The target is a THAP-type domain-containing protein from aphids of the tribe Macrosiphini, and the sequence here may be just one domain of it. Its binding site combines a helical face, the adjoining loops and a C-terminal strand.

Target sequence: MPSPICVVISCKSRNGISKHRFPKNDLPRFEVWVQRCGNPKLLTMTPDQIYKSYLVCDLHFDTDCHSEGTKLLKRNAIPTLCLPVCELIIV

The starting design, an 89-residue minibinder: MSNKLRITVRLIEVSAKDVPEKLINKIYERSYYYKKSNIRTINMIIYSPKKKKYFLMSVLMEREKKKISKKEARRIFKKLKKKVKKLLQ

Backbone model:
């Protein structure tokens, strides 16, 4: 079976970088992660399918996202670094 | 708690190789109710003839307590899509 990869569009992460599961039990934050990944593959998948199939690598998380002294993400973490270039529309 | 609708819109350039033909010109929606938070997402892949590029238009809507109806969400998406198309076409 293929190893889970980082699903952030155009991410070039390699082996040896920590990868993180989507926050299955926090659906608002889950959808923020999905939106920030910018990957069309996610459009046709359910949250359960996304959780089982893909990860987001540590390159996309600021050091403040980690629990002090660990590689574990805090409960409120969202990816903010090295994300696809986007244009935000003010509403 | 705030009942104001929060809207996050991202317009993300995607390469043609990442866009299967079956995904083009379709609306993809998800809707959840979670711990008194109502969430809807609407996504669409748009081609810009002007820029000769594909874009993922992603809209995330969230409101505490009061549900976001499909009709309301689609109305908001239509307004945003008009603004986006003026930029891209």
């Amino acid at each position: 079976m293929p190893s889970p990869i980082c699903v952030v569009i155009s991410c070039k992460s390699r082996n040896g970088i920590s990868k993180h599961r989507f926050p299955k039990n926090d659906l608002p934050r889950f959808e923020v992660w999905v939106q920030r990944c910018g990957n069309p593959k996610l459009l046709t998948m359910t949250p359960d399918q996304i959780y089982k199939s893909y990860l987001v690598c540590d390159l996309h998380f600021d050091t403040d996202c980690h629990s002090e002294g660990t590689k574990l993400l805090k409960r409120n973490a969202i990816p903010t670094l090295c994300l696809p270039v986007c244009e935000l529309i003010i509403v | 708690m705030s009942n104001k609708l929060r809207i996050t819109v991202r317009l993300i350039e995607v390469s043609a190789k990442d866009v299967p033909e079956k995904l083009i010109n379709k609306i993809y929606e998800r809707s959840y109710y979670y711990k008194k938070s109502n969430i809807r997402t609407i996504n669409m892949i748009i081609y810009s003839p002007k820029k000769k590029k594909y874009f993922l238009m992603s809209v995330l809507m969230e409101r505490e307590k009061k549900k976001i109806s499909k009709k309301e969400a689609r109305r908001i998406f239509k307004k945003l899509k008009k603004k986006v198309k003026k930029l891209l076409q």

Every structure and outcome here is a prediction, with no binding measurement behind it. The binder lays a four-stranded sheet across the target's helices, with strand 1 running beside the target's terminal strand. Each step edits the template, meaning the best design so far, and edited residues always belong to the binder.

Step 1 is E13->P + S15->P + Y28->H + Q89->N. Y28, on strand 2, rests against target L43 and T44, E13 grazes target V85, and the other two have no steady partner. The calculation favors the combination, which becomes the template. H28 keeps target L43, P15 meets target I9, and binder L23 gains target T44. The prolines may stiffen the end of strand 1 and its loop, though no edit is isolated.

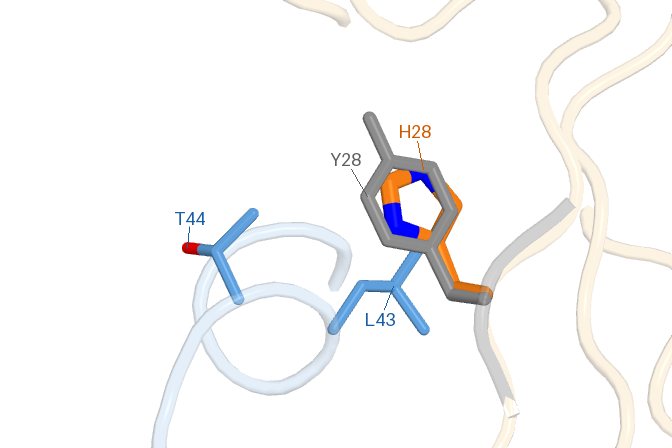
Y28->H beside target L43 and T44, with the old side chain gray, the new one orange and target residues blue. These views use one predicted model apiece and draw its polar contacts as dashes; some don't hold up in repeat predictions, and the text doesn't count them.

Step 2 is L11->Q + P15->Y. L11, on strand 1, pairs its backbone with target E87 and L88, while P15 touches target I9. By the model, this design is less likely to bind. Q11 loses the hydrogen bond to L88 and Y15 leaves I9, suggesting that both strand and loop loosen.

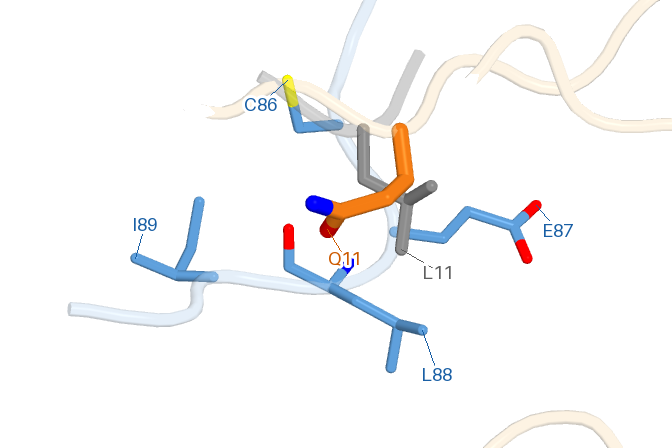
L11->Q beside target E87 and L88.

Step 3 is R30->Y + L60->Q. R30, on strand 2, forms a salt bridge with target E31 and hydrogen-bonds to the backbone of target L42 and M45. L60, on strand 4, covers target E31 and V32. The pair is predicted to destabilize the complex greatly. The pose shifts, Y30 lies against the helix without arginine's polar bonds, and Q60 only brushes target Q35. Either loss could be responsible.

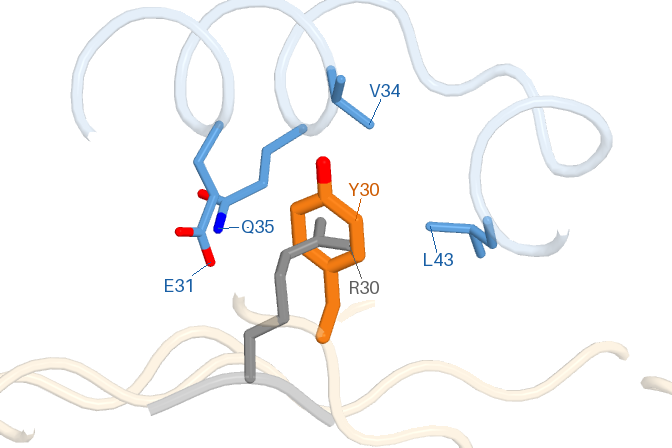
R30->Y near target E31, V34, Q35 and L43, with the old binder laid onto the new pose.

Step 4 is R10->Q + T41->S + K51->P + E62->L. R10, on strand 1, lies along target Q35, R36 and C86. T41 touches target E31, K51 forms a salt bridge with target E87, and E62 skims target P28. The calculation disfavors the set. S41 gains a hydrogen bond to E31, which perhaps cannot offset the missing salt bridge and Q10's retreat to Q35 alone.

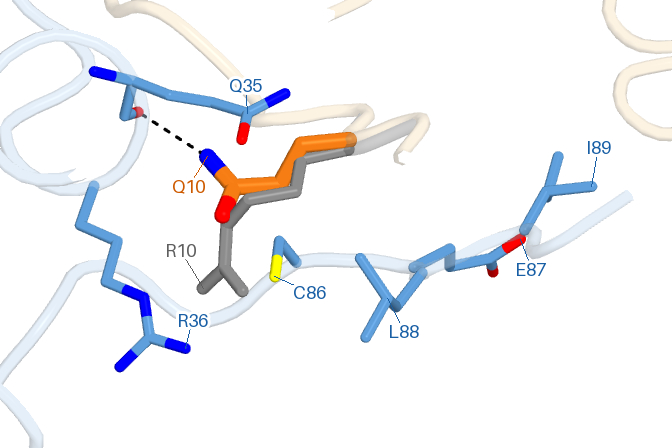
R10->Q near target Q35, R36 and C86.

Step 5 is V14->L + Y33->I. Loop residue V14 touches target I9 and P40, while Y33 has no lasting contact. Predicted binding is essentially unchanged, and the template stays. L14 keeps only P40, which binder P20 now also meets, possibly an even trade.

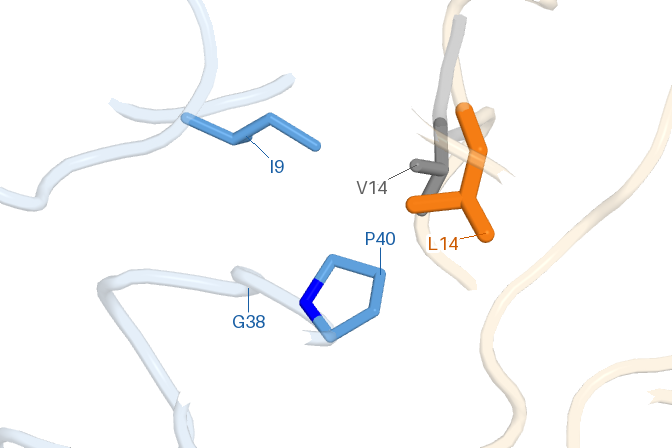
V14->L near target I9, G38 and P40.

Step 6 is L56->F + V84->I. L56, on strand 4, sits over target G38 and L43, and V84, in the binder's helix, grazes target L88. The calculation is indifferent, so neither edit is kept. F56 holds the old contacts and spreads to target N39 and P40, while I84 is out of contact. There seems to be room for a ring, without evident benefit.

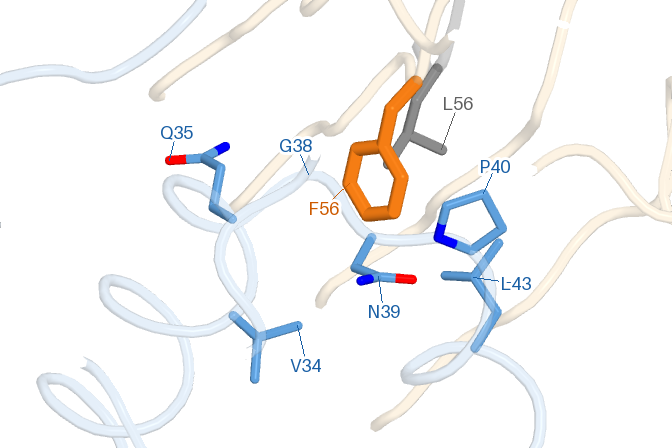
L56->F beside target G38, N39, P40 and L43.

Step 7 is R10->H + F55->Y + E62->Y + V84->A. R10 spans target Q35, R36 and C86, F55 leans on target E87, and the others make glancing contacts. By the model, the design is about as likely to bind as the template, which stands. H10 preserves arginine's partners and adds target L88, and Y62 settles on target P28, but Y55 leaves E87. Gains and losses may cancel.

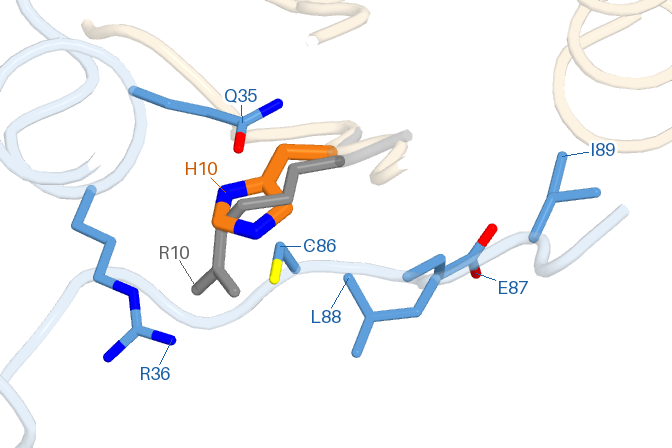
R10->H among target Q35, R36, C86 and L88.

Step 8 is R10->F + D18->E + L23->E + S58->T. R10 and S58 both engage target Q35, the serine through hydrogen bonds, while D18 and L23 touch target I9 and T44 respectively. The calculation strongly disfavors these edits. F10 loses target R36, E23 slips from T44, and neither T58 nor binder T8 hydrogen-bonds to Q35. Disruption around that glutamine is a plausible cause.

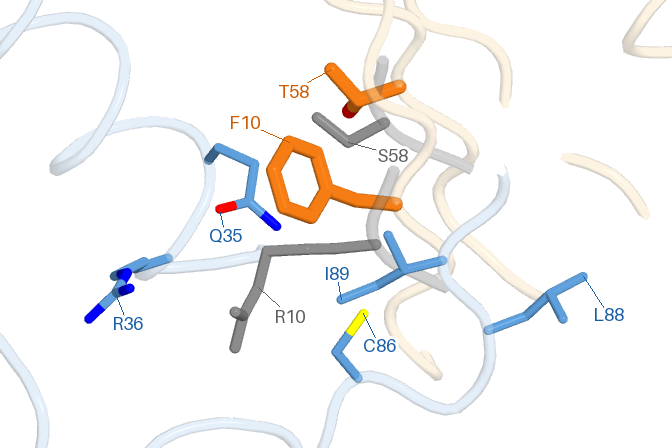
R10->F + S58->T near target Q35, R36 and C86.

Step 9 is R10->P + F55->L + V59->T + L60->R. R10 and, faintly, V59 contact target Q35; F55 meets target E87, and L60 target E31 and V32. The model makes binding much less likely. P10 retains only target C86, L55 disengages, and R60 moves to Q35. Proline lacks a backbone NH and may distort strand 1, compounding the loss of leucine's hydrophobic contact.

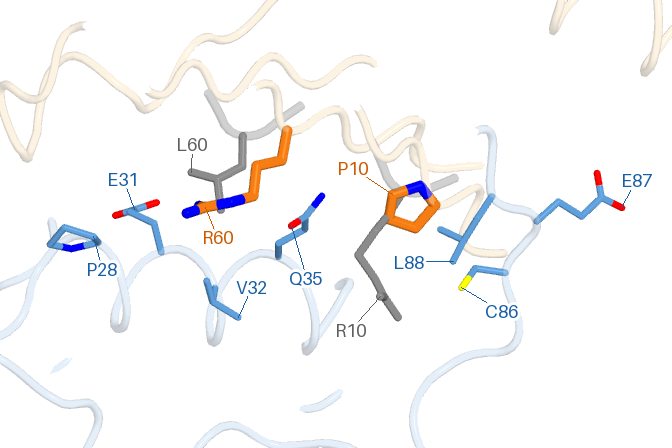
R10->P + L60->R with target E31, V32, Q35 and C86.

Step 10 is V9->M + R10->E + D18->Y + T41->R. V9 pairs its backbone with target I90, and the other three touch target R36, I9 and E31 respectively. A large destabilization is predicted. R41 gains a salt bridge to E31 and Y18 adds target S10, but M9 loses its pairing. E10 touches only target C86, despite a charge complementary to R36. A frayed strand 1 may outweigh the gains.

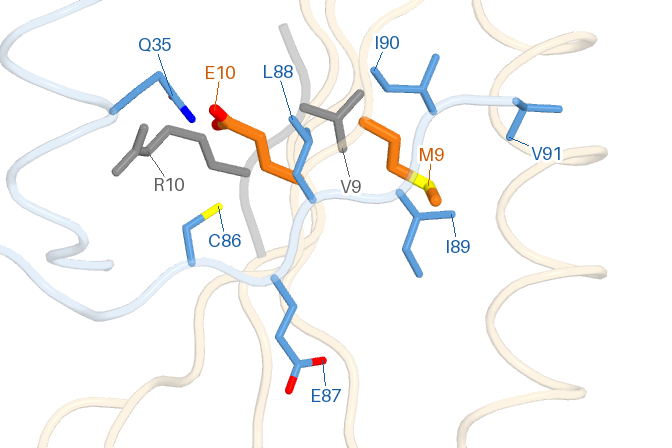
R10->E + V9->M beside target Q35, C86, L88, I89 and I90.

Step 11 is L23->M + L60->I. L23 rests on target T44, and L60 on target E31 and V32. This pair is heavily disfavored by the calculation. M23 adds target P40 and L43, but I60 trades its partners for target Q35, which binder T8 and R10 lose. A beta-branched side chain may fit poorly at 60, though the methionine cannot be cleared.

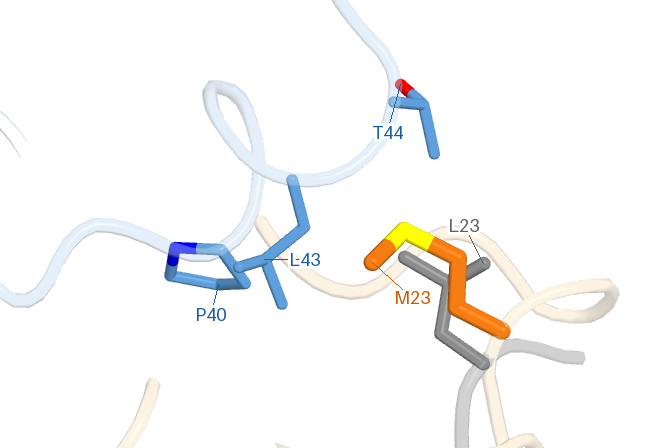
L23->M near target P40, L43 and T44.

Step 12 is I39->Q + L56->V. I39, on strand 3, covers target P28, and L56 covers target G38 and L43. The result is far less likely to bind, by the model. Q39 makes only faint contact and V56 has no steady partner, so the likely cost is lost hydrophobic burial at both ends of the helical face.

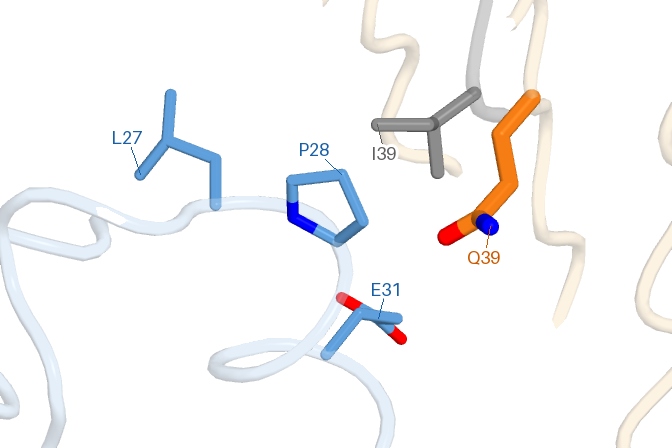
I39->Q near target L27, P28 and E31.

Step 13 is D18->F + L23->H, at loop positions touching target I9 and T44. The edits are predicted to destabilize the complex. Both rings keep those partners, so local contacts do not explain it, although binder L11 and K51 lose side-chain interactions with target E87.

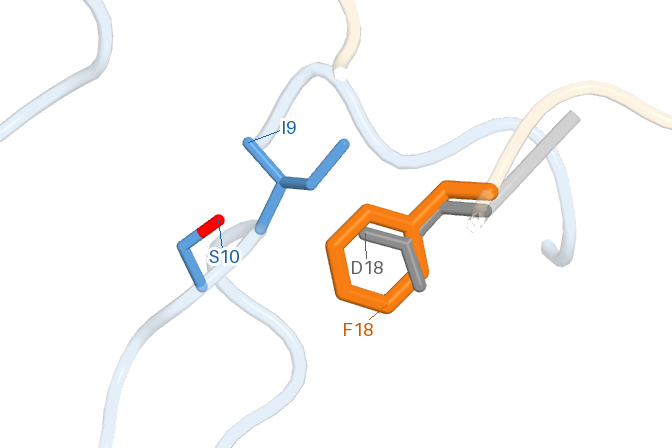
D18->F beside target I9 and S10.

Step 14 is V9->I + R30->M. V9 pairs with target I90, and R30 ties target E31 to the backbone of target L42 and M45. The calculation disfavors this by a wide margin. Binder I9 now pairs with target I89, M30 makes only nonpolar contact with target E31 and V34, and binder Y32 and Y34 lose hydrogen bonds. Both the altered pairing and the missing guanidinium may matter.

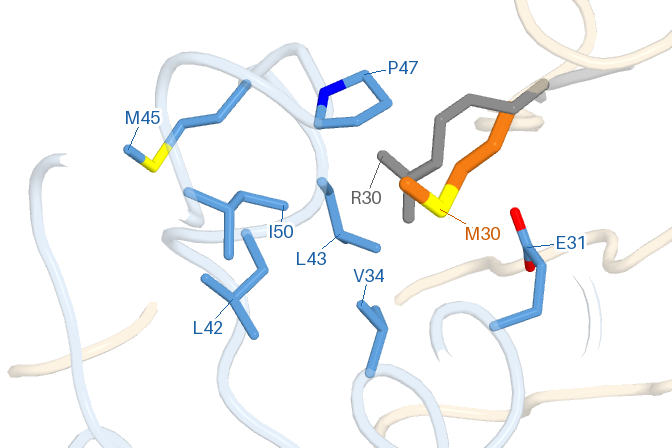
R30->M among target E31, V34, L42 and M45.

Step 15 is I7->M + N43->E + L60->W + E62->I. N43 touches target L43, L60 sits on target E31 and V32, and I7 and E62 skim the edges of the site. Predicted stability falls sharply. M7 reaches target V91 and E43 keeps L43, but W60 exchanges E31 for target Q35, and binder T8 and R30 lose hydrogen bonds. The bulky indole may unseat the sheet.

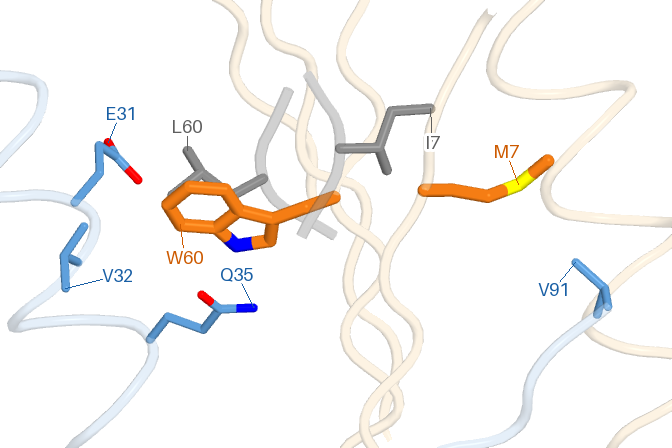
L60->W + I7->M with target E31, V32, Q35 and V91.

Step 16 is R10->Q + F55->N. R10 stretches over target Q35, R36 and C86, while F55 adjoins target E87. By the model, binding becomes much less likely. Q10 hydrogen-bonds to the Q35 backbone but gives up its other partners, N55 disengages, and binder K51 loses its salt bridge. Since F55's contact was dispensable in step 7, the combined losses probably matter more.

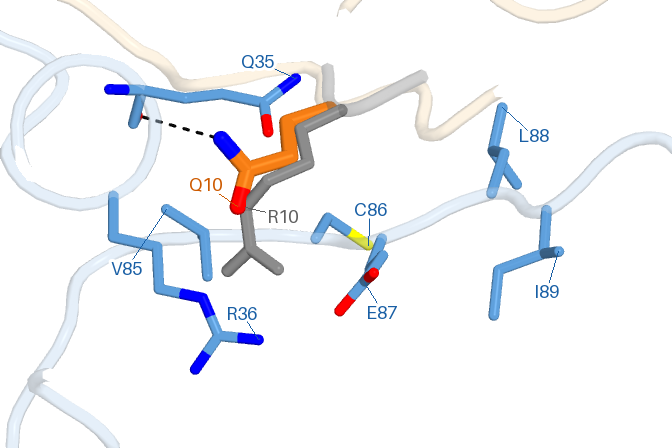
R10->Q near target Q35, R36, C86 and E87.

Step 17 is L23->Q + L56->R + L60->D + L80->R. The first three leucines touch target T44, L43 and V32 respectively, while L80 has no steady partner. The set is strongly disfavored by the calculation. R56 hydrogen-bonds to target Q35, which binder T8 and R10 lose, and D60 drops out of the interface. A carboxylate probably suits neither nonpolar V32 nor the target's acidic E31.

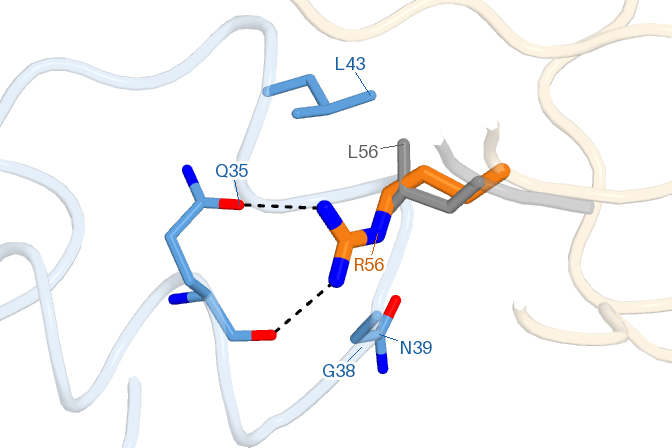
L56->R near target Q35, G38, N39 and L43.

Step 18 is V9->L + H28->I. V9 lies against target I90 and pairs with its backbone, and H28 touches target L43. The pair is predicted to stabilize the complex and joins the template. L9 keeps the pairing while its side chain meets target L88, I28 stays on L43, and binder P20 gains target P40. Better hydrophobic matching at either position could explain it.

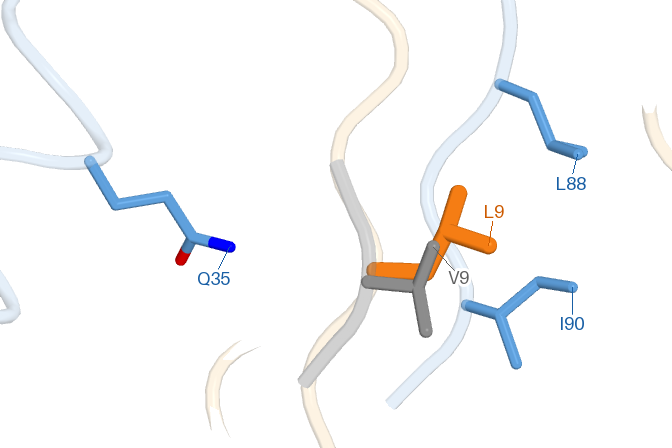
V9->L near target Q35, L88 and I90.

Step 19 is N43->Y + E62->D. N43, on strand 3, touches target L43, and E62 brushes target P28. Against the new template, this design is less likely to bind, by the model. Y43 adds a hydrogen bond to the backbone of target Q35 and D62 loses contact, while binder L9 and L11 lose backbone bonds to target I90 and L88. Weaker strand pairing may be the cost.

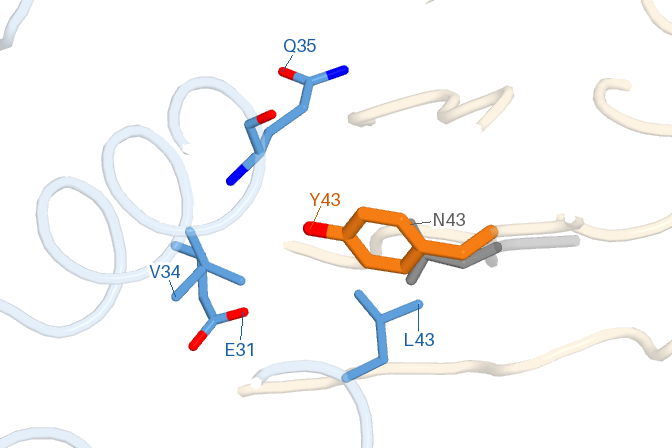
N43->Y near target E31, V34, Q35 and L43.

The best design overall comes from step 18. It carries V9->L + E13->P + S15->P + Y28->I + Q89->N relative to the start, is more likely to bind by the model, and has a confidently predicted interface.

Final sequence: MSNKLRITLRLIPVPAKDVPEKLINKIIERSYYYKKSNIRTINMIIYSPKKKKYFLMSVLMEREKKKISKKEARRIFKKLKKKVKKLLN

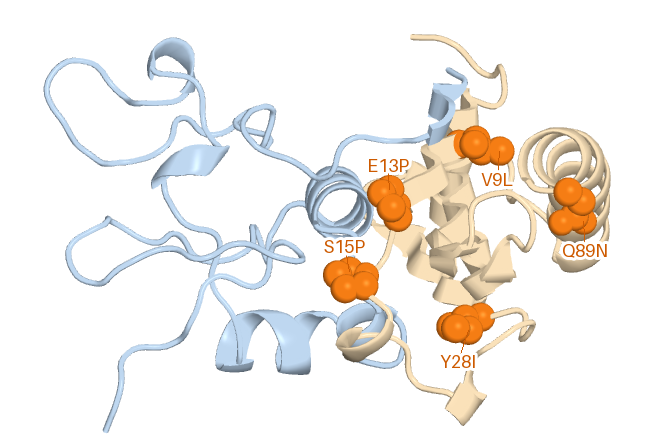
The final complex, with the target pale blue, the binder pale orange and side chains that differ from the start as orange spheres.

For this target, the predictions favor a binder that pairs with the terminal strand while covering the helical face. Leucines at binder 9 and 11 suit the pairing with target E87, L88 and I90, and binder K51 supplies a salt bridge alongside. On the helices, the favored polar anchors are binder R30, linking target E31 to nearby backbone, and binder T8 and S58, hydrogen-bonded to target Q35. Binder position 10 does best with a side chain spanning target Q35, R36 and C86, as arginine and histidine do.

Around these anchors, the predictions favor well-fitted hydrophobic groups: leucine at binder 60 over target E31 and V32, isoleucine at 39 on target P28, and isoleucine at 28 with leucine or phenylalanine at 56 around target L43. Binder Y32 and Y34 cover target L27 but are never varied. Designs that replace R30 or L60, put a small or charged residue at 56, or buy new contacts at the expense of strand pairing are disfavored. Because the edits always come in groups, these preferences remain inferences.